The target was a HIT family protein from Flavobacteriaceae, a member of the histidine triad superfamily. The site combined a phenylalanine-rich strand, neighbouring helices and loops bearing several charged side chains.

Target sequence: MLQNCRRRQFFGFSNLNPNAKGHTLCIPKQEINKIFDINDDLYLGLMAFAKKIAIALEKSVPCKRIGMAVIGLEVPHAHVHLIPLNEMNEMRFENKVTLTPEEFLALVATIQGNL

Starting minibinder, 77 residues: MEELEKIKKLAEKLKKKYPDNKIKAIRPEIDDEDGEGEPAYLALIQDKNGYYYLAIFDEDGNLLDEIPNIKIPYLFQ

The two are predicted to dock like this:
């Protein structure tokens, strides 16, 4: 009973409108509006998941570091932003980049290969 | 390439299964358990009333999971 259910406790999703190449969302399956209302075990699990994805992401995208933010003001489902950073403007949500479908898929495959 | 063709085929299957809904986007799932499961795909779906939800499908279009109540897609802006 069982560890198999944890396969879907969290999932990563390449942001459709990314601030920077590799902008990834880590999303808990459980529907929780505010991040700090989450129970401690789920909170720690989400952060551990986000860290694993961030490590893979840093290997996958040329960047100085991976930025992390939790906001959720307009989406009533807690999620963690992971953004490869070279400049501070990449943490500004009005800053966007465009990727082709091929670029998105190649990036996802690279991230998965680095997990 | 291969993954793009799988996504195009999945999109066609989903359009047939959900003719009243709009499939706004499909992306491969990124998870930390790649060996546990088969490839899975996240679809952003808009229902006929304009509300959004996330659904997870295998490459054959079988529904694996859902996250309801995505009413504003700022998650994907």
């Amino acid at each position: 009973m069982l560890q198999n259910c944890r396969r879907r406790q969290f999932f990563g999703f390449s942001n459709l409108n990314p601030n920077a190449k590799g902008h990834t969302l880590c999303i808990p399956k459980q529907e929780i509006n505010k991040i700090f209302d989450i129970n401690d075990d789920l909170y720690l699990g989400l952060m551990a998941f986000a860290k694993k994805i961030a490590i893979a992401l840093e290997k996958s995208v040329p960047c100085k570091r991976i930025g992390m933010a939790v906001i959720g003001l307009e989406v009533p489902h807690a999620h963690v932003h992971l953004i490869p950073l070279n400049e501070m403007n990449e943490m500004r949500f009005e800053n966007k980049v465009t990727l082709t479908p091929e670029e998105f898929l190649a990036l996802v495959a690279t991230i998965q290969g680095n997990l | 390439m291969e993954e793009l063709e799988k996504i195009k085929k999945l999109a066609e299957k989903l359009k047939k299964k959900y003719p009243d809904n709009k499939i706004k986007a499909i992306r491969p799932e990124i998870d930390d358990e790649d060996g546990e499961g088969e490839p899975a795909y996240l679809a952003l779906i808009q229902d006929k009333n304009g509300y959004y939800y996330l659904a997870i499908f295998d490459e054959d279009g079988n529904l694996l999971d859902e996250i309801p109540n995505i009413k504003i897609p700022y998650l994907f802006q």

All structures and binding changes here were predicted computationally, not observed in experiments.

At the start, the binder's first strand paired with the target through a backbone hydrogen bond from Ile30 to target Gly12. Its first helix rested on target Leu105, while Leu75 and Phe76 in its second helix covered further hydrophobic surface. Each design was made from and compared with the baseline, meaning the best design so far.

## Design 1: D65E

D65E left predicted binding about the same. In the binder's fourth strand, both aspartate and the longer glutamate formed a salt bridge with target Lys29, suggesting that the flexible lysine could accommodate either length.

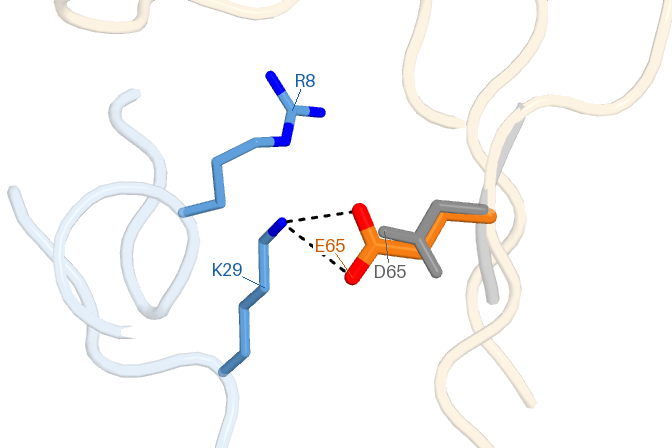
D65E near target Arg8 and Lys29, with the old side chain overlaid in gray, the new one in orange and target residues in blue. Here and below, any dashes link polar atoms that lie close in one sampled model; the discussion ignores those that don't recur across predictions.

## Design 2: E29I/I30G

Predicted affinity fell with E29I/I30G. In the binder's first strand, Glu29 had formed a salt bridge with target Arg8, and Ile30 had lain against target Gly12, Val108 and Ile111. The variant could not be placed reliably. Glycine removes side-chain packing and loosens strands, a plausible cause, but the substitutions were not separated.

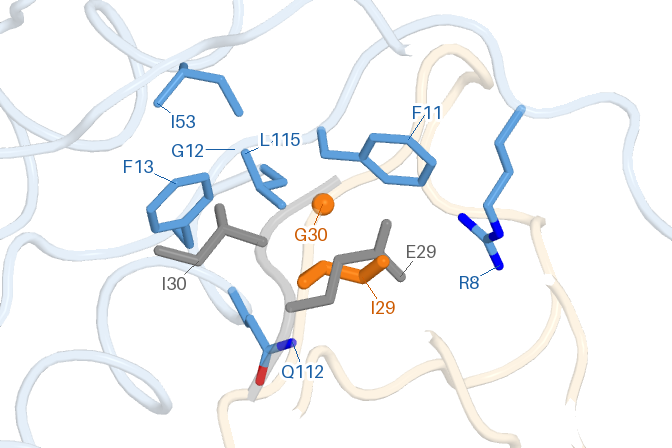
E29I/I30G with target Arg8, Phe11, Gly12 and Phe13.

## Design 3: D32W/L42S

Computed binding held roughly steady with D32W/L42S. Binder position 32, in the first strand, gave up target Phe49 and Lys52, and the tryptophan only grazed target Arg8. In the second strand, serine kept little of Leu42's contact with target Phe11 and Phe13. Binder Asp31 took over the Lys52 salt bridge, perhaps compensating.

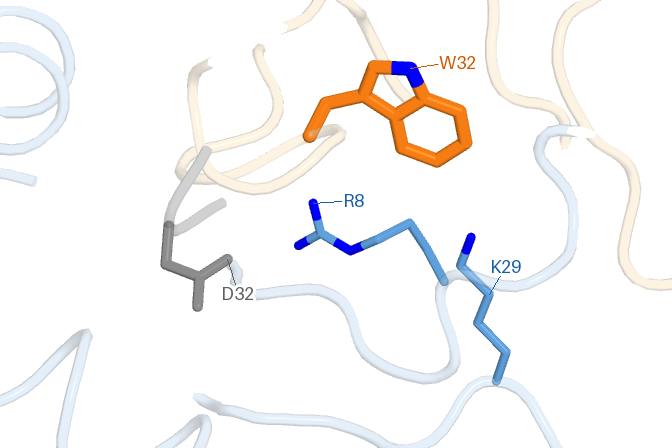
D32W overlaid on the new pose, near target Arg8 and Lys29.

## Design 4: E3F

E3F made little difference to predicted affinity. The new ring in the binder's first helix retained contact with target Leu105 and reached Ala109. However, the binder shifted and its Ile30 left target Val108, so gains and losses may have cancelled.

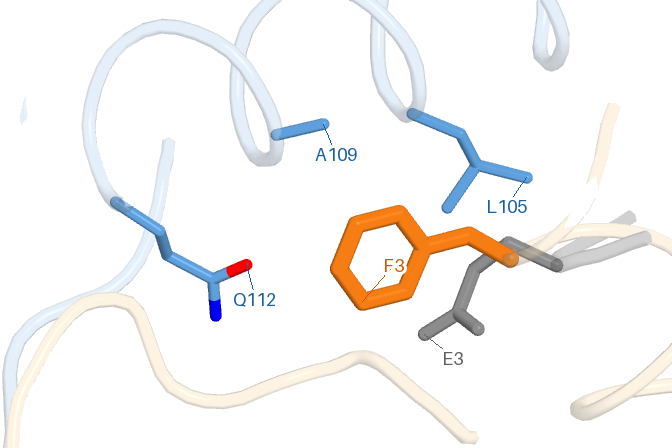
E3F beside target Leu105, Ala109 and Gln112.

## Design 5: A40Y

With A40Y, predicted binding was essentially unchanged. Ala40 in the binder's second strand had no consistent partner, and tyrosine only brushed target Cys5 and Arg8. A large ring probably offers little without a surface to bury it against.

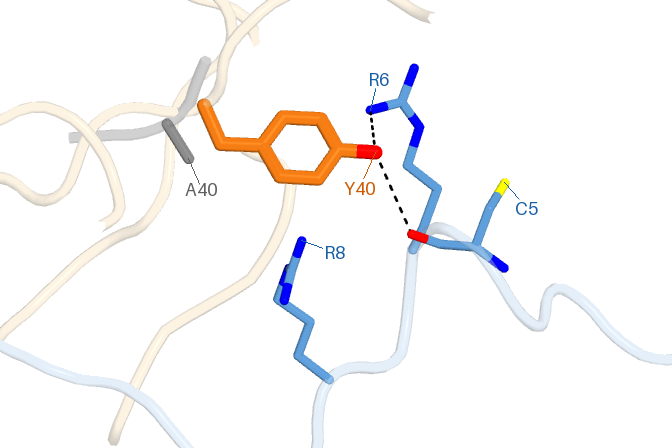
A40Y near target Cys5, Arg6 and Arg8.

## Design 6: P28F/D32M

P28F/D32M neither raised nor lowered computed binding appreciably. In the binder's first strand, Phe28 touched target Leu105 and Val108 as proline had. Binder Met32 lost the salt bridge to target Lys52 but extended its contacts to Ile53 and Leu115. Added hydrophobic burial may have balanced the lost charge pair in the shifted pose.

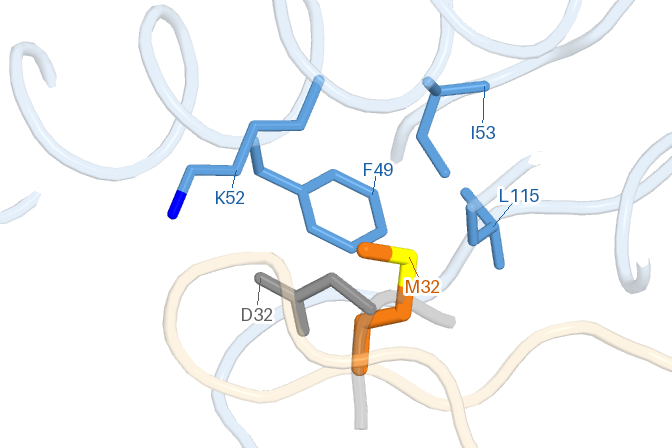
D32M with target Phe49, Lys52, Ile53 and Leu115.

## Design 7: I30V/F76M

I30V/F76M was predicted to diminish binding. It shortened binder Ile30 at the strand pairing and removed the binder ring that had covered target Phe13 and Leu16. No dependable pose emerged, so poorer hydrophobic fit at either position is only a possible explanation.

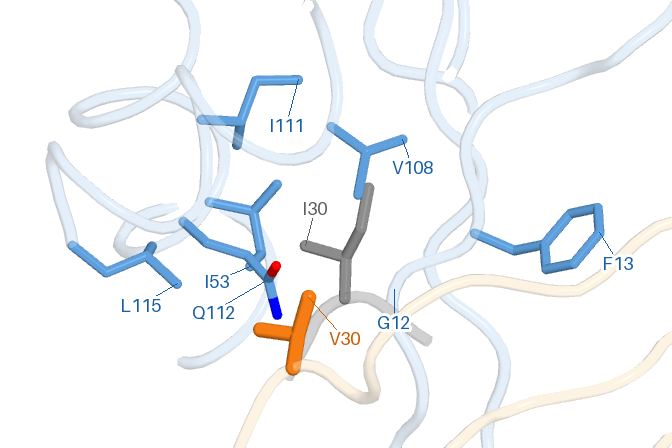
I30V among target Gly12, Val108 and Ile111.

## Design 8: I30T/L75K

Predicted binding was weaker for I30T/L75K. Both substitutions put polar groups at hydrophobic contacts: binder Ile30 had met target Val108 and Ile111, and binder Leu75 had met target Leu25, Val75 and His79. Burying a hydroxyl or a charge is usually costly, although the pose was too uncertain to show whether that happened.

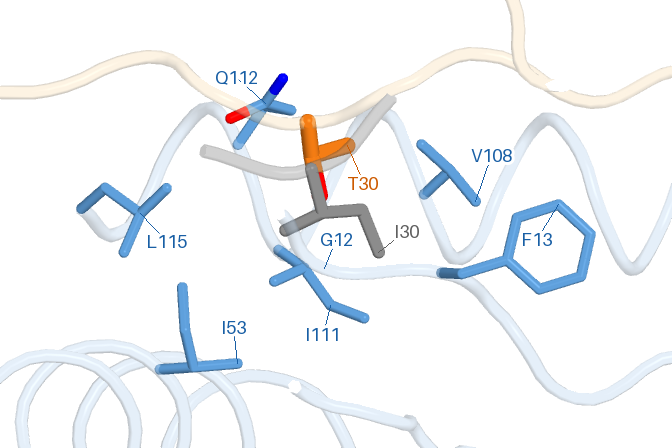
I30T laid onto the earlier pose, with target Gly12, Val108 and Ile111.

## Design 9: N69A

Predicted affinity stayed about level after N69A. This binder loop residue had only skimmed target Glu31 and Pro76, and alanine still skimmed Glu31. There was apparently little to lose in this pose.

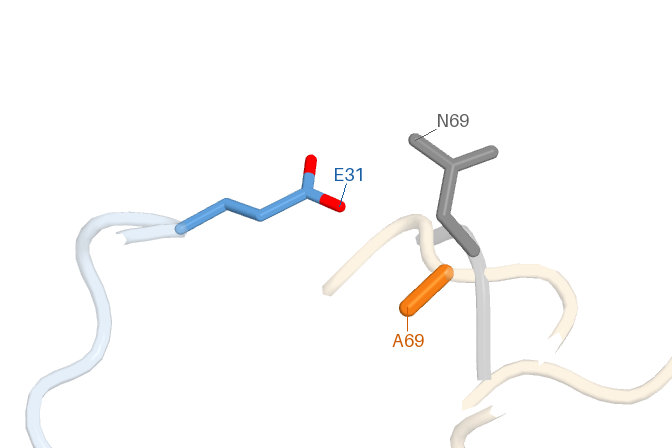
N69A beside target Glu31.

## Design 10: L4Y/L42R

L4Y/L42R had no clear effect on computed binding. Although the binder moved, its first-helix Tyr4 still met target Leu105, and its Arg42 still lay against target Phe11 and Phe13. Arginine's long chain and flat charged end can both sit on aromatic rings, which may explain the tolerance.

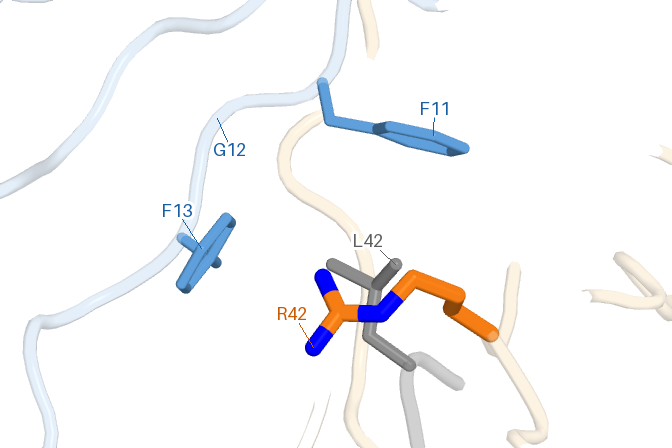
L42R with target Phe11, Gly12 and Phe13.

## Design 11: E36Q/A40Q

E36Q/A40Q roughly matched the baseline in predicted affinity. In the binder's second strand, position 36 had no lasting target contact before or after, while Gln40 gained a hydrogen bond to target Arg8. Such a bond may be worth little when water can satisfy the same groups.

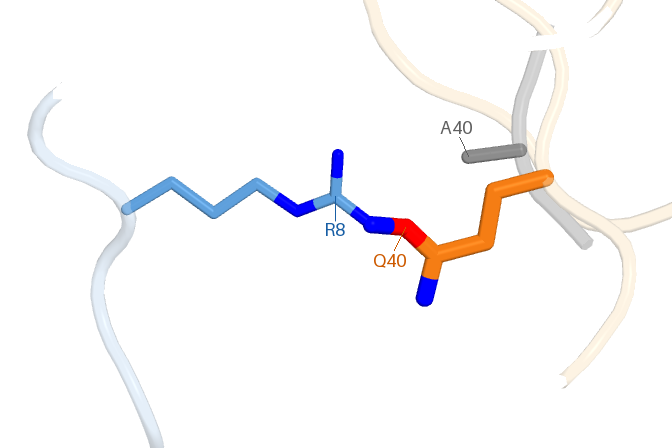
A40Q near target Arg8.

## Design 12: E29I/D32S

Predicted affinity rose sharply with E29I/D32S, and this design replaced the starting sequence as the baseline. Binder Ile29 lost the salt bridge to target Arg8 but kept its contact with Phe11 and its backbone hydrogen bond to Gln112. Binder Ser32 lost the bridge to target Lys52 and touched that region only lightly. The binder repositioned, its Lys71 pairing with target Glu31 and its Ile72 reaching target His77.

Isoleucine favors strands and suits an aromatic neighbour, so it may have helped, but neither substitution can be credited alone. Its presence here does make I30G the likelier culprit in design 2.

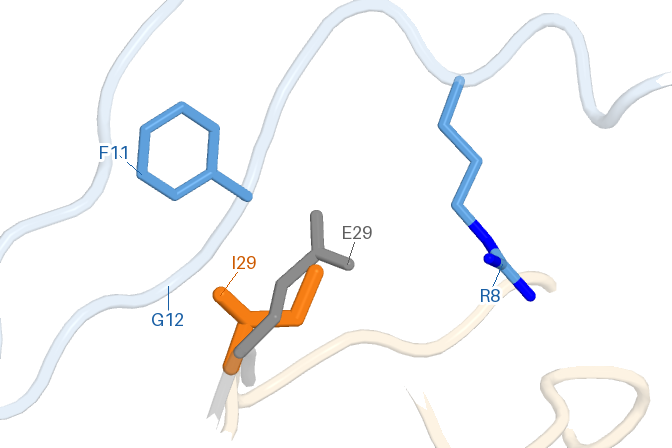
E29I with target Arg8, Phe11 and Gly12.

## Design 13: G37L

G37L was predicted to boost binding greatly and was carried into the baseline. Gly37 in the binder's second strand had made only glancing contact with target Arg8. Leucine settled against target Phe49, Lys52, Ile53 and Leu115. The pose adjusted, and binder Ser32 gained hydrogen bonds to the backbone of target Gln9 and Phe10.

The gain probably came from covering this largely hydrophobic patch while extending the strand pairing. Binder Met32 had reached the same residues in design 6 without benefit, so the position supplying the side chain, or its context, seemed to matter.

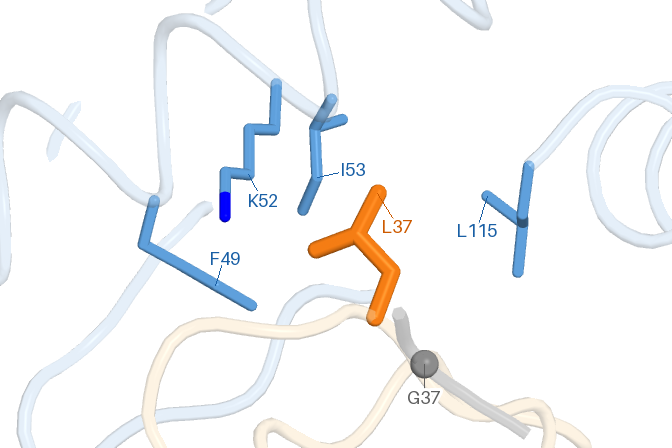
G37L overlaid on the new pose, with target Phe49, Lys52, Ile53 and Leu115.

## Design 14: G35E/I56E

Computed binding went down steeply with G35E/I56E. The binder loop lost Gly35's backbone hydrogen bond to target Lys52. In the third strand, where Ile56 had scarcely reached target Lys29, glutamate formed salt bridges with target Arg8 and Lys29. Meanwhile the pose shifted and binder Asp31 lost its own bridge to Lys29. The loop may have needed glycine's flexibility, or Glu56 may have competed with existing pairs.

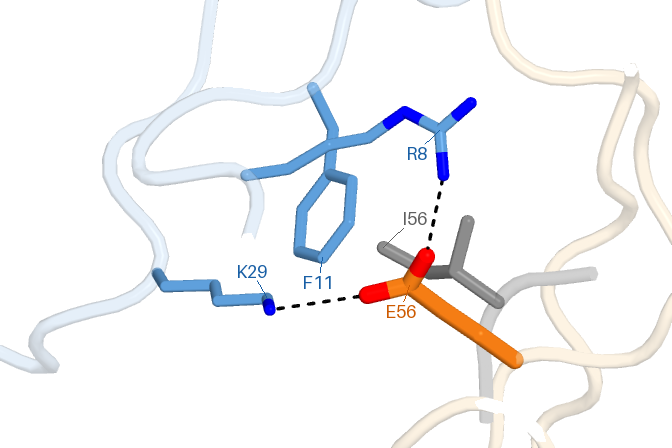
I56E near target Arg8, Phe11 and Lys29.

## Design 15: L42K

Predicted binding was much the same with L42K. Binder Lys42 kept leucine's contact with target Phe11 and added Phe13, which binder Arg27 released. Together with the serine and arginine variants, this suggested a permissive position.

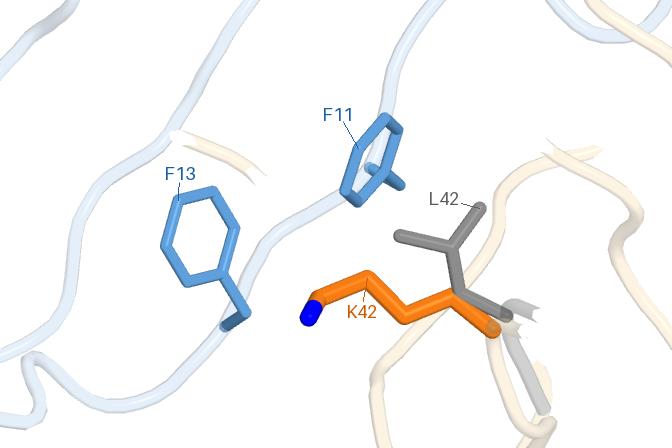
L42K beside target Phe11 and Phe13.

## Design 16: S32E/P73V

Predicted affinity increased with S32E/P73V, and both substitutions joined the baseline. Like serine, binder Glu32 hydrogen-bonded to the backbone of target Gln9 and Phe10 and touched Phe10 and Phe49. In the binder's second helix, Val73 lost proline's contact with target Val75. Elsewhere, binder Glu33 gained contact with target Arg7. Extra negative charge may have suited that basic loop, but the contacts did not clearly explain the gain or assign it to either substitution.

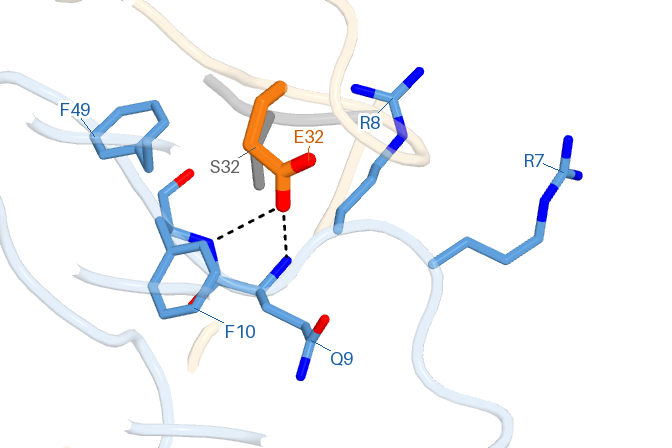
S32E with target Arg7, Arg8, Gln9, Phe10 and Phe49.

## Design 17: D34N/D65K

Predicted binding was far weaker after D34N/D65K. In the binder loop, Asn34 kept the backbone hydrogen bond to target Arg7 but lost the salt bridge. Binder Lys65 lost aspartate's bridges to target Arg6 and Lys29 and set a positive charge against that lysine. Both changes plausibly spoiled the charge match with this basic surface.

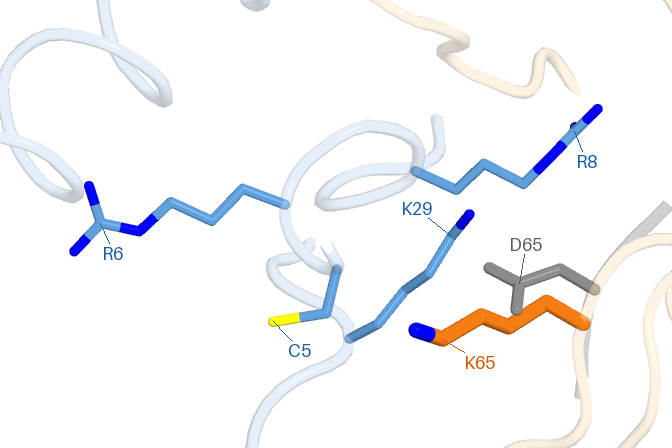
D65K near target Arg6, Arg8 and Lys29.

## Design 18: D34T

D34T alone caused a large decrease in predicted affinity. Binder Asp34 had held target Arg7 through both its backbone and its charge, whereas threonine made no persistent contact. The binder shifted, and its Asp31 lost the bridge to target Lys29. Asp34 therefore seemed to anchor the loop, and its removal may have contributed in design 17 too.

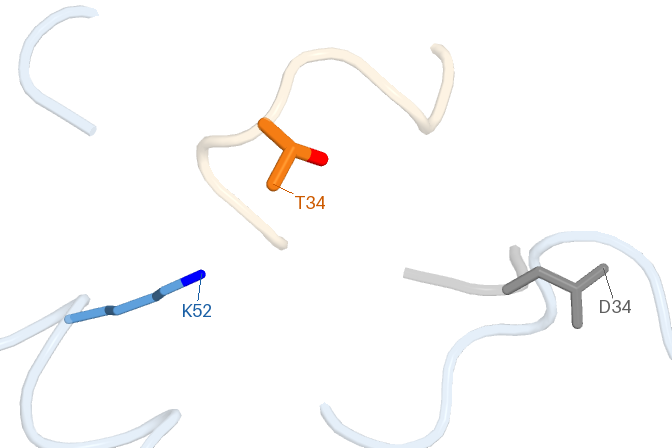
D34T overlaid on the new pose, with target Lys52.

## The overall best and what the target wants

Design 16 was the best overall, carrying E29I/D32E/G37L/P73V relative to the start, with far stronger predicted binding.

Final sequence: MEELEKIKKLAEKLKKKYPDNKIKAIRPIIDEEDGELEPAYLALIQDKNGYYYLAIFDEDGNLLDEIPNIKIVYLFQ

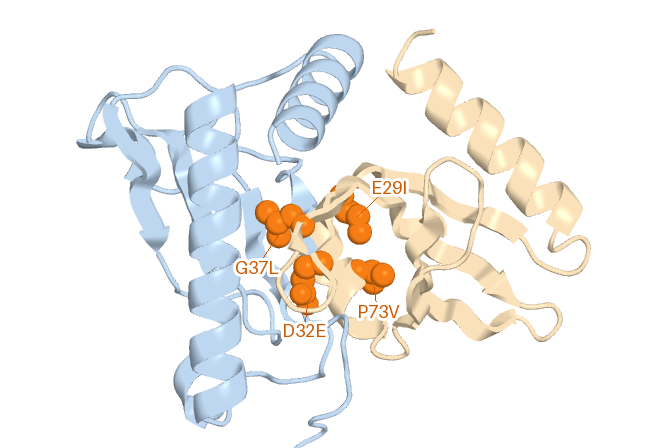
The final complex, with the target in pale blue, the binder in pale orange and side chains changed from the start as orange spheres.

The predictions favored a binder strand paired with the target's Phe10 to Gly12 stretch and supported by hydrophobic side chains. Binder Leu37, against target Phe49, Ile53 and Leu115, was the clearest single gain. Isoleucine suited binder positions 29 and 30, and binder Leu75 and Phe76 covered further nonpolar surface, although these positions were changed only in paired substitutions.

They also favored acidic residues facing target Arg6, Arg7, Arg8 and Lys29, above all binder Asp34 and probably an acid at 65. Binder positions 3, 4, 40, 42 and 69 tolerated the changes tried without benefit. On this evidence, avoid making binder position 30 smaller or polar, neutralizing position 34, or placing positive charge at 65. Be wary too of adding salt bridges at the expense of the binder's Gly35 loop, since new charge pairs did not guarantee stronger predicted binding.